The target is a DUF4404 domain-containing protein from a Chthoniobacterales bacterium.

Target sequence: MRSIRRTEARSPTTMIEDRIEVIESTLVQAQNIPGDRKAELLKLVAELRSEVRKLAETHRDEASSIASFAEVSAHEVSRSQKNTQLAETALHGLHLSVQGLEESHPVIVGIVNRFATALSNMGL

Starting nanobody (VHH), numbered sequentially along the chain: EVQLQASGGGLVQAGGSLRLSCAASRSISSFLLVGWYRQAPGKQRELVASILPNGNTDYPDSVKGRFAISRDNAENTVYLQMNSLKPEDTAVYYCNTFERSGDDFWGQGTQVTVSS

The two are predicted to dock like this:
Amino acid sequence: MRSIRRTEARSPTTMIEDRIEVIESTLVQAQNIPGDRKAELLKLVAELRSEVRKLAETHRDEASSIASFAEVSAHEVSRSQKNTQLAETALHGLHLSVQGLEESHPVIVGIVNRFATALSNMGL
Amino acid sequence: EVQLQASGGGLVQAGGSLRLSCAASRSISSFLLVGWYRQAPGKQRELVASILPNGNTDYPDSVKGRFAISRDNAENTVYLQMNSLKPEDTAVYYCNTFERSGDDFWGQGTQVTVSS
Repeated sequence: MRSIRRTEARSPTTMIEDRIEVIESTLVQAQNIPGDRKAELLKLVAELRSEVRKLAETHRDEASSIASFAEVSAHEVSRSQKNTQLAETALHGLHLSVQGLEESHPVIVGIVNRFATALSNMGL
Repeated sequence: EVQLQASGGGLVQAGGSLRLSCAASRSISSFLLVGWYRQAPGKQRELVASILPNGNTDYPDSVKGRFAISRDNAENTVYLQMNSLKPEDTAVYYCNTFERSGDDFWGQGTQVTVSS
């Protein structure tokens, strides 16, 4: 009877939330980020969580792409042995993930751009 | 909503120690970040200590080795132990907690004055 407890972990909204939690945990555990930059990034993650959740109610594919590229961007920027090309590619994907939302969803576009900038400022 | 009460400031001679306390009006066990900031006249507010949910702490180089942040979840209180104080540490000190929900709370400042 292995399938009884699988419902919530498989919903698209639950997967988006799981990705945001991975971003938060990645930044909390990163040892190469000064505390003031870490505080800034964690505040942006909280804003991102709120706005991605709202976007997912009407634009689930876009919300999922934003969460996915944000997760990869945080990973590649915070790893100890950086791959600059992967980090730059991930940040580019994050910028593309909000393309087309500028007029209809300016708040999430702003948060994603600030998050990408804050990640880039950690020495890409 | 969280109310934060900072205390423990005062006048101390260089080389001395102070311990600041920040009492929260309710449990802070769910906080994402707790920090101590300071602001000297004419300066920007700067982070001088932080503690994260995993227990990791961080300090800028200017205070590393001299300051220690800690928390007591049973008393809903965060502490800043300040040792080997210098005149450059003179400032108003503020505690801050940031919840995972995005809510940002600040205590009232407590003045620390270090005389030479």

Every structure and outcome described here, and so every statement about binding, comes from computational prediction rather than measurement.

## Mutant 1: N54Y

The starting sequence is the first working design, and with N54Y in its CDR2 the modelled interface deteriorates. N54 lies against the target's V28, whereas the tyrosine mutant has no reliably predicted binding mode. An aromatic ring can be a good partner for valine, but this position may suit a smaller side chain.

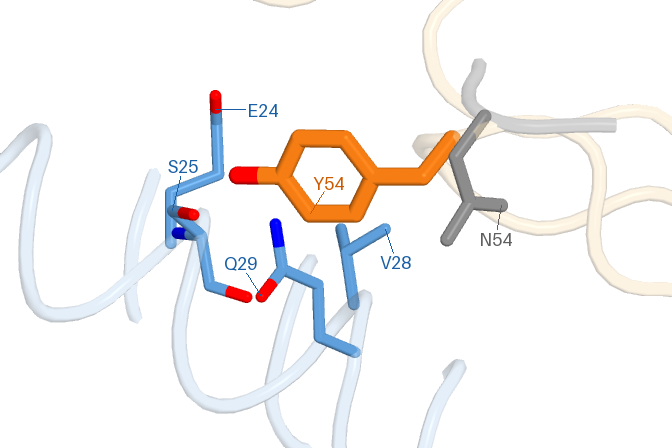
N54Y laid onto the working design's pose near target E24, S25, V28 and Q29, with the old side chain gray, the new one orange and target residues blue. Here and below, any dashes link polar atoms that lie close in one sampled model; some don't hold up in repeat predictions, and the text doesn't count them.

## Mutant 2: F98Y

F98Y, in CDR3, makes the modelled interface worse. The phenylalanine rests against the target's L42 and K43, and once it becomes tyrosine the nanobody's placement is uncertain. The only addition is a hydroxyl group, which may be costly to bury among nonpolar atoms without a hydrogen-bond partner.

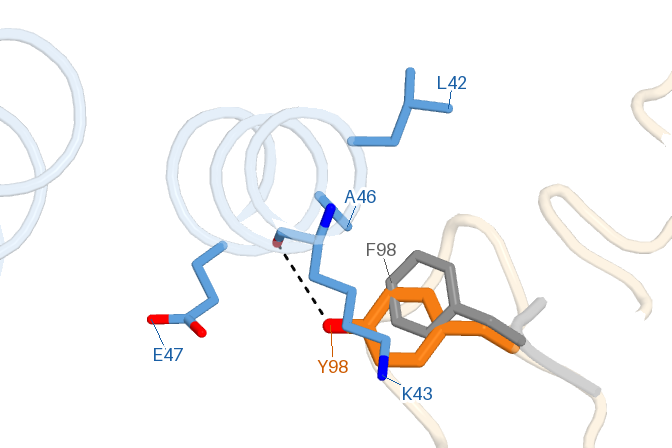
F98Y with target L42, K43, A46 and E47.

## Mutant 3: L33R

The modelled interface deteriorates with L33R in CDR1. Leucine covers the target's small, nonpolar A39, and no dependable pose emerges with arginine. A long, charged side chain is probably a poor match for that spot, particularly with the target's K38 and K43 on the same helix.

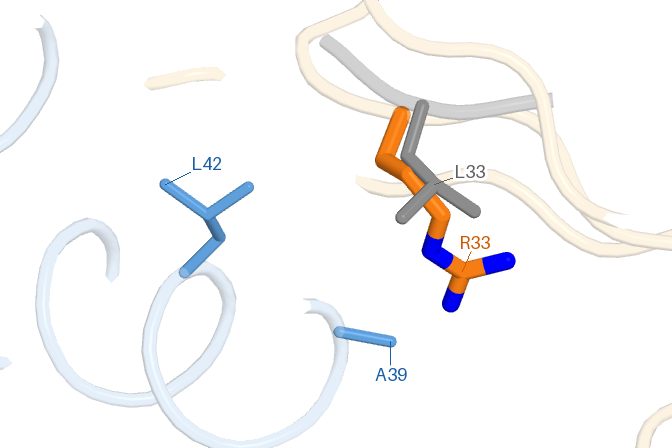
L33R with target A39 and L42.

## Mutant 4: L33V + N54S + D58Y

Together, L33V + N54S + D58Y worsen the modelled interface. The first two edits shorten side chains that meet the target's A39 and V28. The third puts a ring in place of an aspartate that hydrogen-bonds to the backbone of target G35. The resulting pose is uncertain, and no single edit can be blamed.

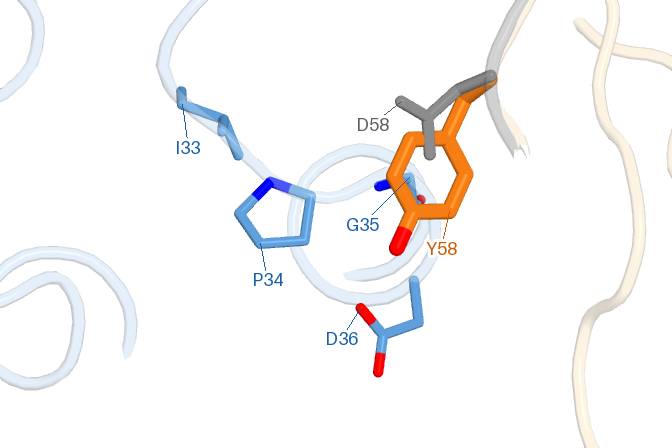
D58Y laid onto the working design's pose, with target I33, P34, G35 and D36.

## Mutant 5: L32V + D58Q + R100K

With L32V + D58Q + R100K, the modelled interface deteriorates. In the working design, L32 touches the target's E24 and L42, D58 meets the backbone of target G35, and R100 forms a salt bridge with target E24. Each edit looks conservative, yet they alter reach, charge or hydrogen-bond geometry, and in combination they leave no trustworthy pose.

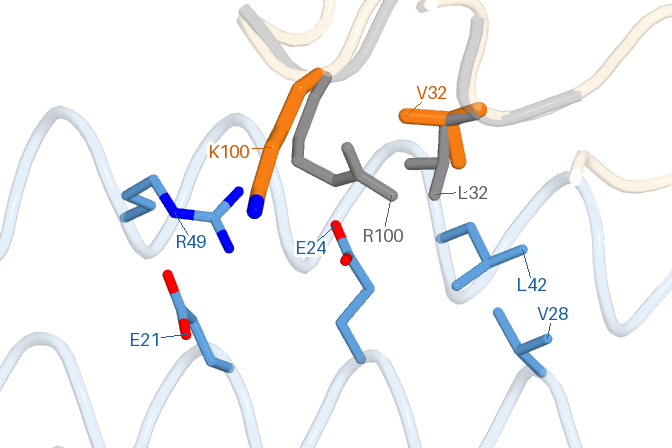
R100K and L32V laid onto the working design's pose, with target E21, E24, V28, L42 and R49.

## Mutant 6: G102L

G102L in CDR3 yields a poorer modelled interface. The glycine only grazes the target's A46, and the leucine mutant cannot be placed with confidence. Leucine adds bulk and restricts the backbone, which this version of the loop may not accommodate, though the contacts do not establish a cause.

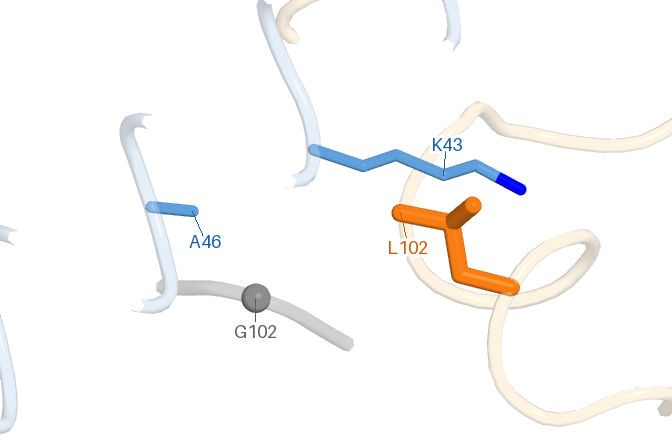
G102L laid onto the working design's pose, with target K43 and A46.

## Mutant 7: L52Q + N54D + R100Y

The modelled interface deteriorates under L52Q + N54D + R100Y. A polar amide replaces the leucine lying against the target's V28 and K38, a negative charge arrives beside that same valine, and the arginine that pairs with target E24 is removed. Any of these could account for the lack of a well-defined pose.

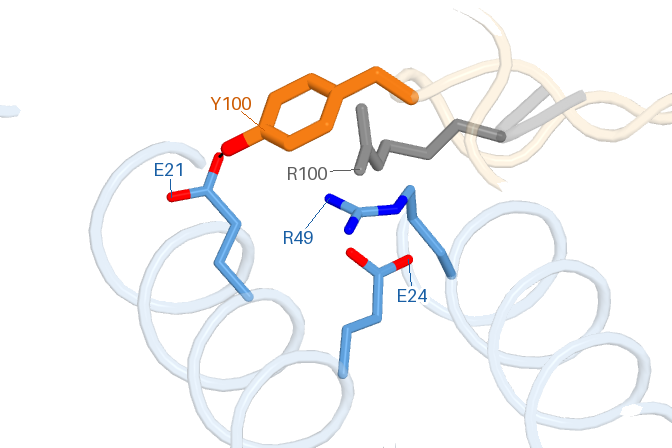
R100Y with target E21, E24 and R49.

## Mutant 8: D58T

D58T, in CDR2, leaves the modelled interface about the same. Threonine stays against the target's G35 but gives up the aspartate's hydrogen bond to its backbone. Elsewhere, the target's K43 gains contact with nanobody L33 and hydrogen bonds from Y37 and N96, while nanobody F98 loses touch with target L42. The bond to G35 thus seems dispensable, perhaps because the gains offset it. The working design keeps D58.

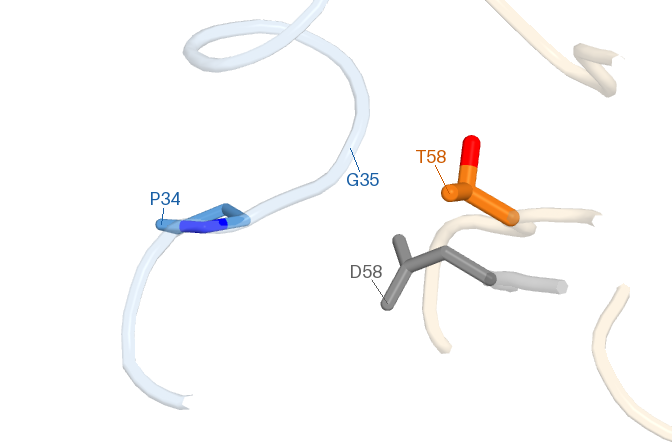
D58T with target P34 and G35.

## Mutant 9: R100I

R100I on its own worsens the modelled interface. Arginine both lies against the target's E24 and forms a salt bridge with it, although it also sits near the like-charged target R49. Isoleucine removes the attraction and the repulsion together, and the pose becomes unreliable. The pairing with E24 appears to be worth more than the nearby positive charge costs.

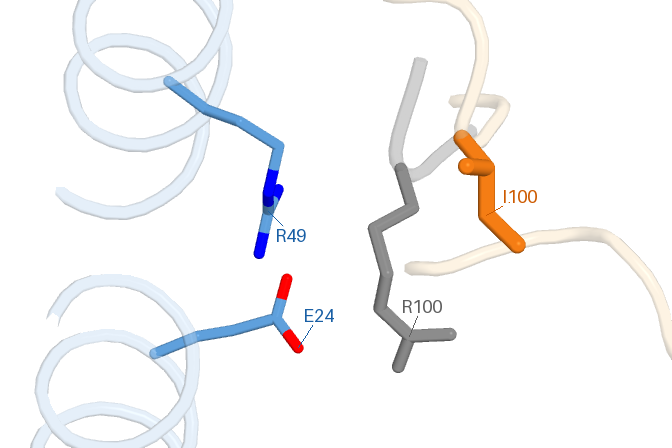
R100I laid onto the working design's pose, with target E24 and R49.

## Mutant 10: D104H

With D104H in CDR3, the modelled interface deteriorates. The aspartate forms a salt bridge with the target's K43, while the histidine mutant has no settled placement. Histidine is mostly uncharged at neutral pH, so the loss of a negative partner for the lysine is the likely reason.

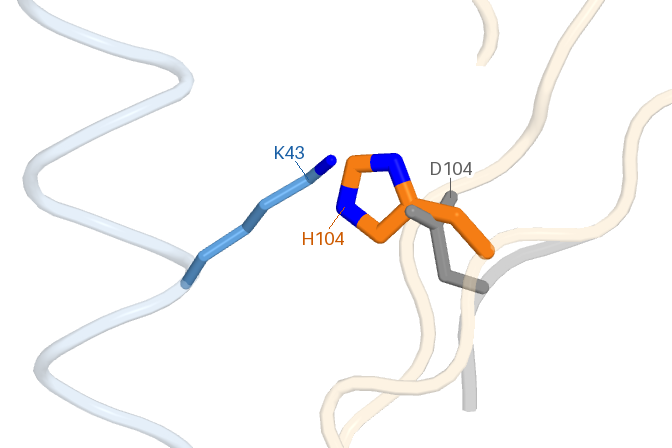
D104H with target K43.

## Mutant 11: L52Y

The modelled interface improves with L52Y in CDR2. Tyrosine keeps the leucine's contacts with the target's V28 and K38 and extends to its L42. Nearby, nanobody D58 trades its hydrogen bond to the backbone of target G35 for a salt bridge with K38. The broad ring plausibly covers more of the nonpolar patch formed by valine, leucine and the lysine's hydrocarbon stem. This mutant becomes the working design.

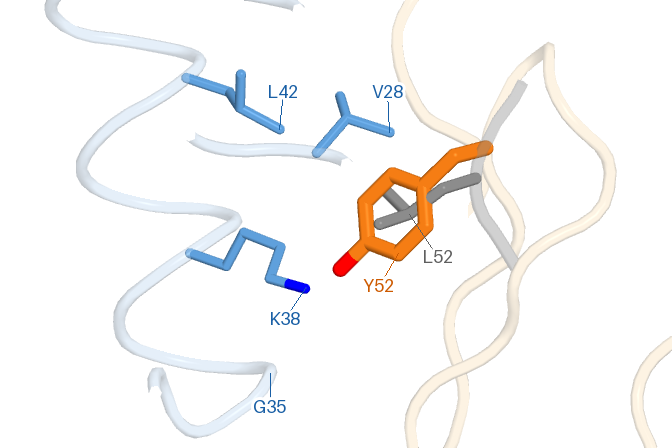
L52Y with target V28, G35, K38 and L42.

## Mutant 12: N54Y

Made now alongside Y52, N54Y again worsens the modelled interface. The asparagine only brushes the target's V28 and Q29, and the tyrosine makes no lasting contact with the target. So little contact is lost that it hardly explains the decline, but a ring here is unfavorable in both backgrounds.

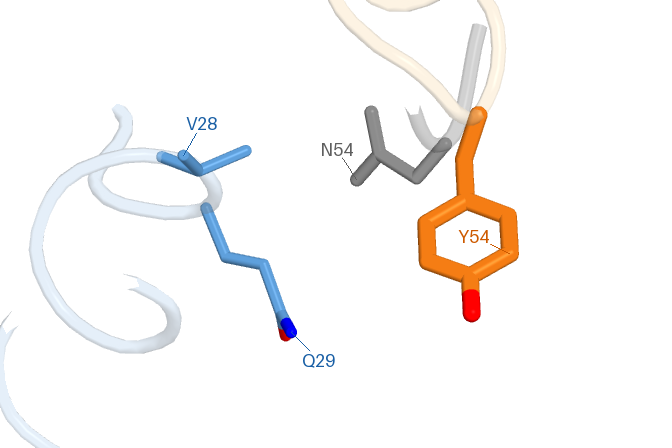
N54Y with target V28 and Q29.

## Mutant 13: L32I + S101D + D104E

With L32I + S101D + D104E, the modelled interface improves. I32 keeps the leucine's contact with the target's E24 but not with L42. D101, like the serine, skims target A46 and S50, and it also comes lightly against R53, whose charge it complements. E104 preserves the salt bridge to target K43 with a longer side chain.

Elsewhere in CDR3, F98 gains contact with the target's A46, and R100 gains a backbone hydrogen bond with its R49. The loop may sit better along the helix, but the credit cannot be divided among the edits. All three enter the working design.

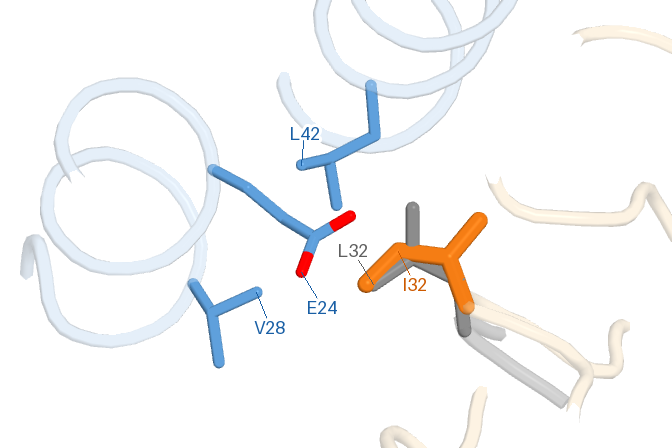
L32I with target E24, V28 and L42.

## Mutant 14: N56R

N56R in CDR2 causes the modelled interface to deteriorate. Asparagine makes only glancing contact with the target's V28. Arginine also reaches Q29, Q31 and K38 of the target, but engages none of them firmly. It may bring a positive charge too close to K38 while gaining no solid interaction in return.

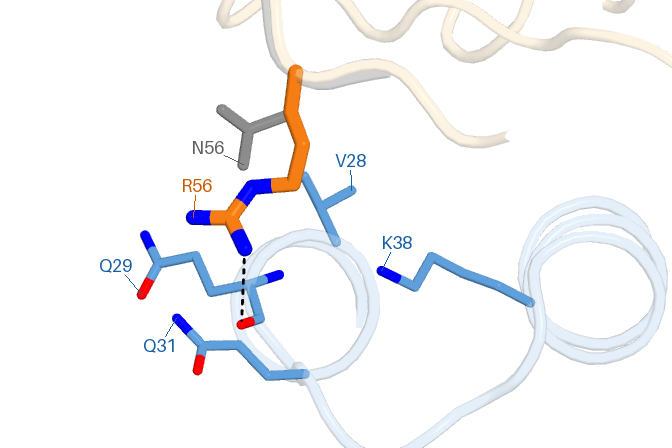
N56R with target V28, Q29, Q31 and K38.

## Mutant 15: L33P + D58N + G102T

The modelled interface deteriorates sharply with L33P + D58N + G102T, and no credible pose remains. The edits replace the leucine over the target's A39, neutralize the aspartate paired with its K38, and add a branched side chain to the glycine, which in the working design shares a backbone-to-backbone hydrogen bond with target A46. Their separate effects cannot be read from this mutant.

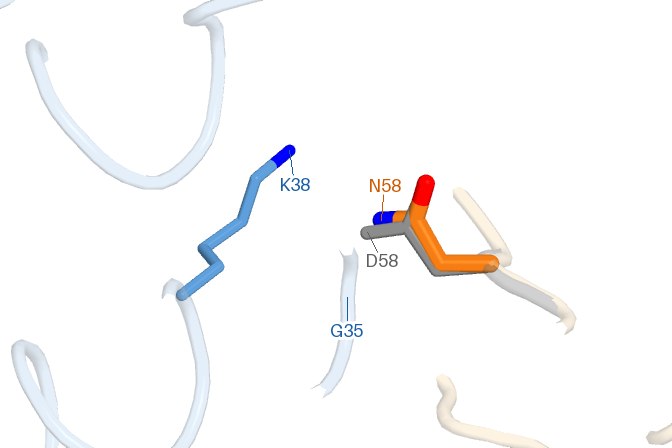
D58N laid onto the working design's pose, with target G35 and K38.

## Mutant 16: L33P

L33P alone also worsens the modelled interface, though less severely. Proline retains contact with the target's A39 and adds L42, and nanobody R100 gains a salt bridge with target E21, so the contacts do not explain the result. Proline may strain the backbone at the end of CDR1. The milder decline suggests that D58N, G102T or both added to the damage in the preceding mutant.

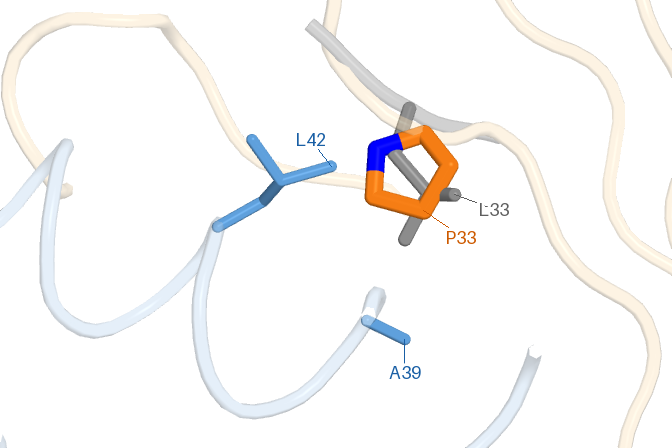
L33P with target A39 and L42.

## Mutant 17: G102L

In the current working design, G102L leaves the modelled interface essentially unchanged. Leucine lies against the target's A46 and E47, in place of the glycine's backbone hydrogen bond with A46. Meanwhile, nanobody L47 loses contact with target D36, F98 with target L42, and R100 loses its backbone hydrogen bond with target R49. Gains and losses seem to cancel, and G102 stays. The same edit was harmful in the starting design, so its effect depends on the surrounding sequence.

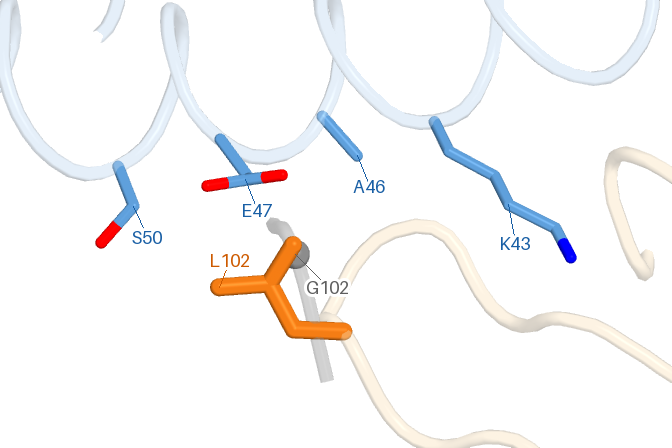
G102L with target K43, A46, E47 and S50.

## Mutant 18: E104S

E104S brings a large deterioration in the modelled interface. Glutamate lies along the target's K43 and forms a salt bridge with it, whereas the short, neutral serine scarcely reaches the lysine. Taken with D104H, this points to a need for an acidic side chain at this position.

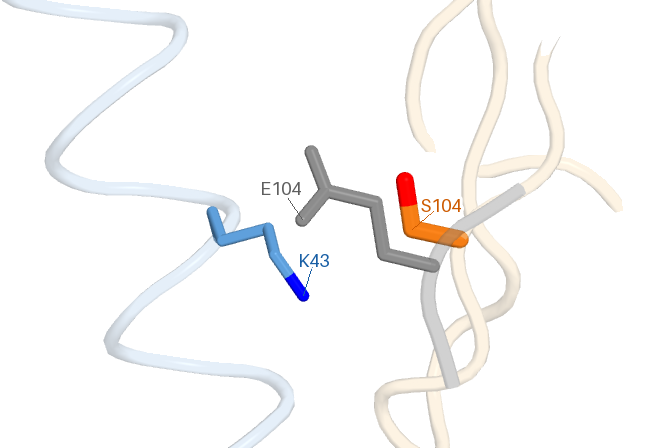
E104S with target K43.

## Mutant 19: P53N

With P53N in CDR2, the modelled interface improves. Proline has no persistent contact with the target, and asparagine comes only lightly against its V28, which is too little to explain the gain. Releasing the proline's backbone constraint may help the loop position its neighbor Y52. The edit joins the working design.

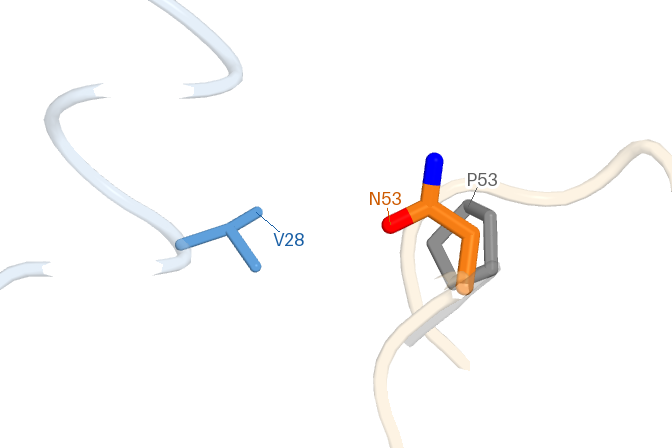
P53N with target V28.

## The final design

The best design overall carries L32I + L52Y + P53N + S101D + D104E. Its modelled interface is far better than that of the starting nanobody, and its pose is predicted with confidence.

Final sequence: EVQLQASGGGLVQAGGSLRLSCAASRSISSFILVGWYRQAPGKQRELVASIYNNGNTDYPDSVKGRFAISRDNAENTVYLQMNSLKPEDTAVYYCNTFERDGDEFWGQGTQVTVSS

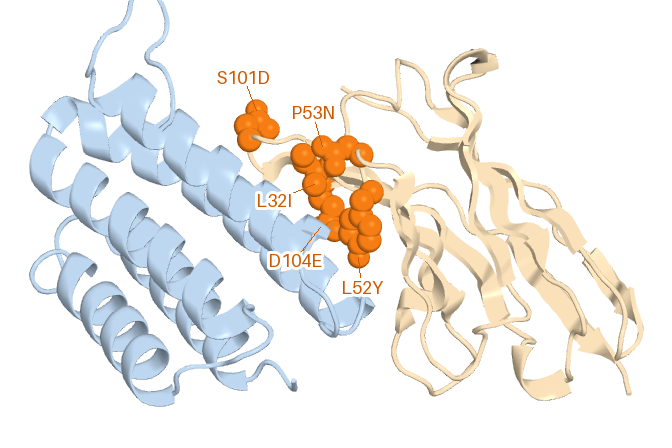
The whole final complex, with the target pale blue, the nanobody pale orange and the side chains that differ from the start as orange spheres.

## What the target wants

The predictions favor nonpolar side chains over the target's helical patch of V28, A39, L42 and A46. In the final design, Y52 spans target V28, K38 and L42, while I32 again reaches L42, L33 covers A39, and F98 meets L42, K43 and A46. Framework residue L47 rests against target D36. The choice of side chain is specific to each site: tyrosine is preferred to leucine at nanobody position 52, but phenylalanine to tyrosine at 98.

Around this patch, the predictions favor complementary charges. The clearest requirement is an acidic residue at nanobody position 104 for the target's K43, which also hydrogen-bonds with nanobody Y37 and N96. Arginine at 100 pairs with target E24 and makes a backbone hydrogen bond with target R49. Aspartate at 58 pairs with target K38, although threonine was tolerated there before that salt bridge formed. Asparagine is preferred to proline at 53, possibly for the shape of the loop.

The predictions argue against removing the charge at nanobody position 100 or 104, and against arginine or proline at 33, tyrosine at 54 and arginine at 56. Leucine at 102 is at best neutral. Touching more of the target is not enough in these models, which appear to reward well-matched chemistry presented by loops that can hold it in place.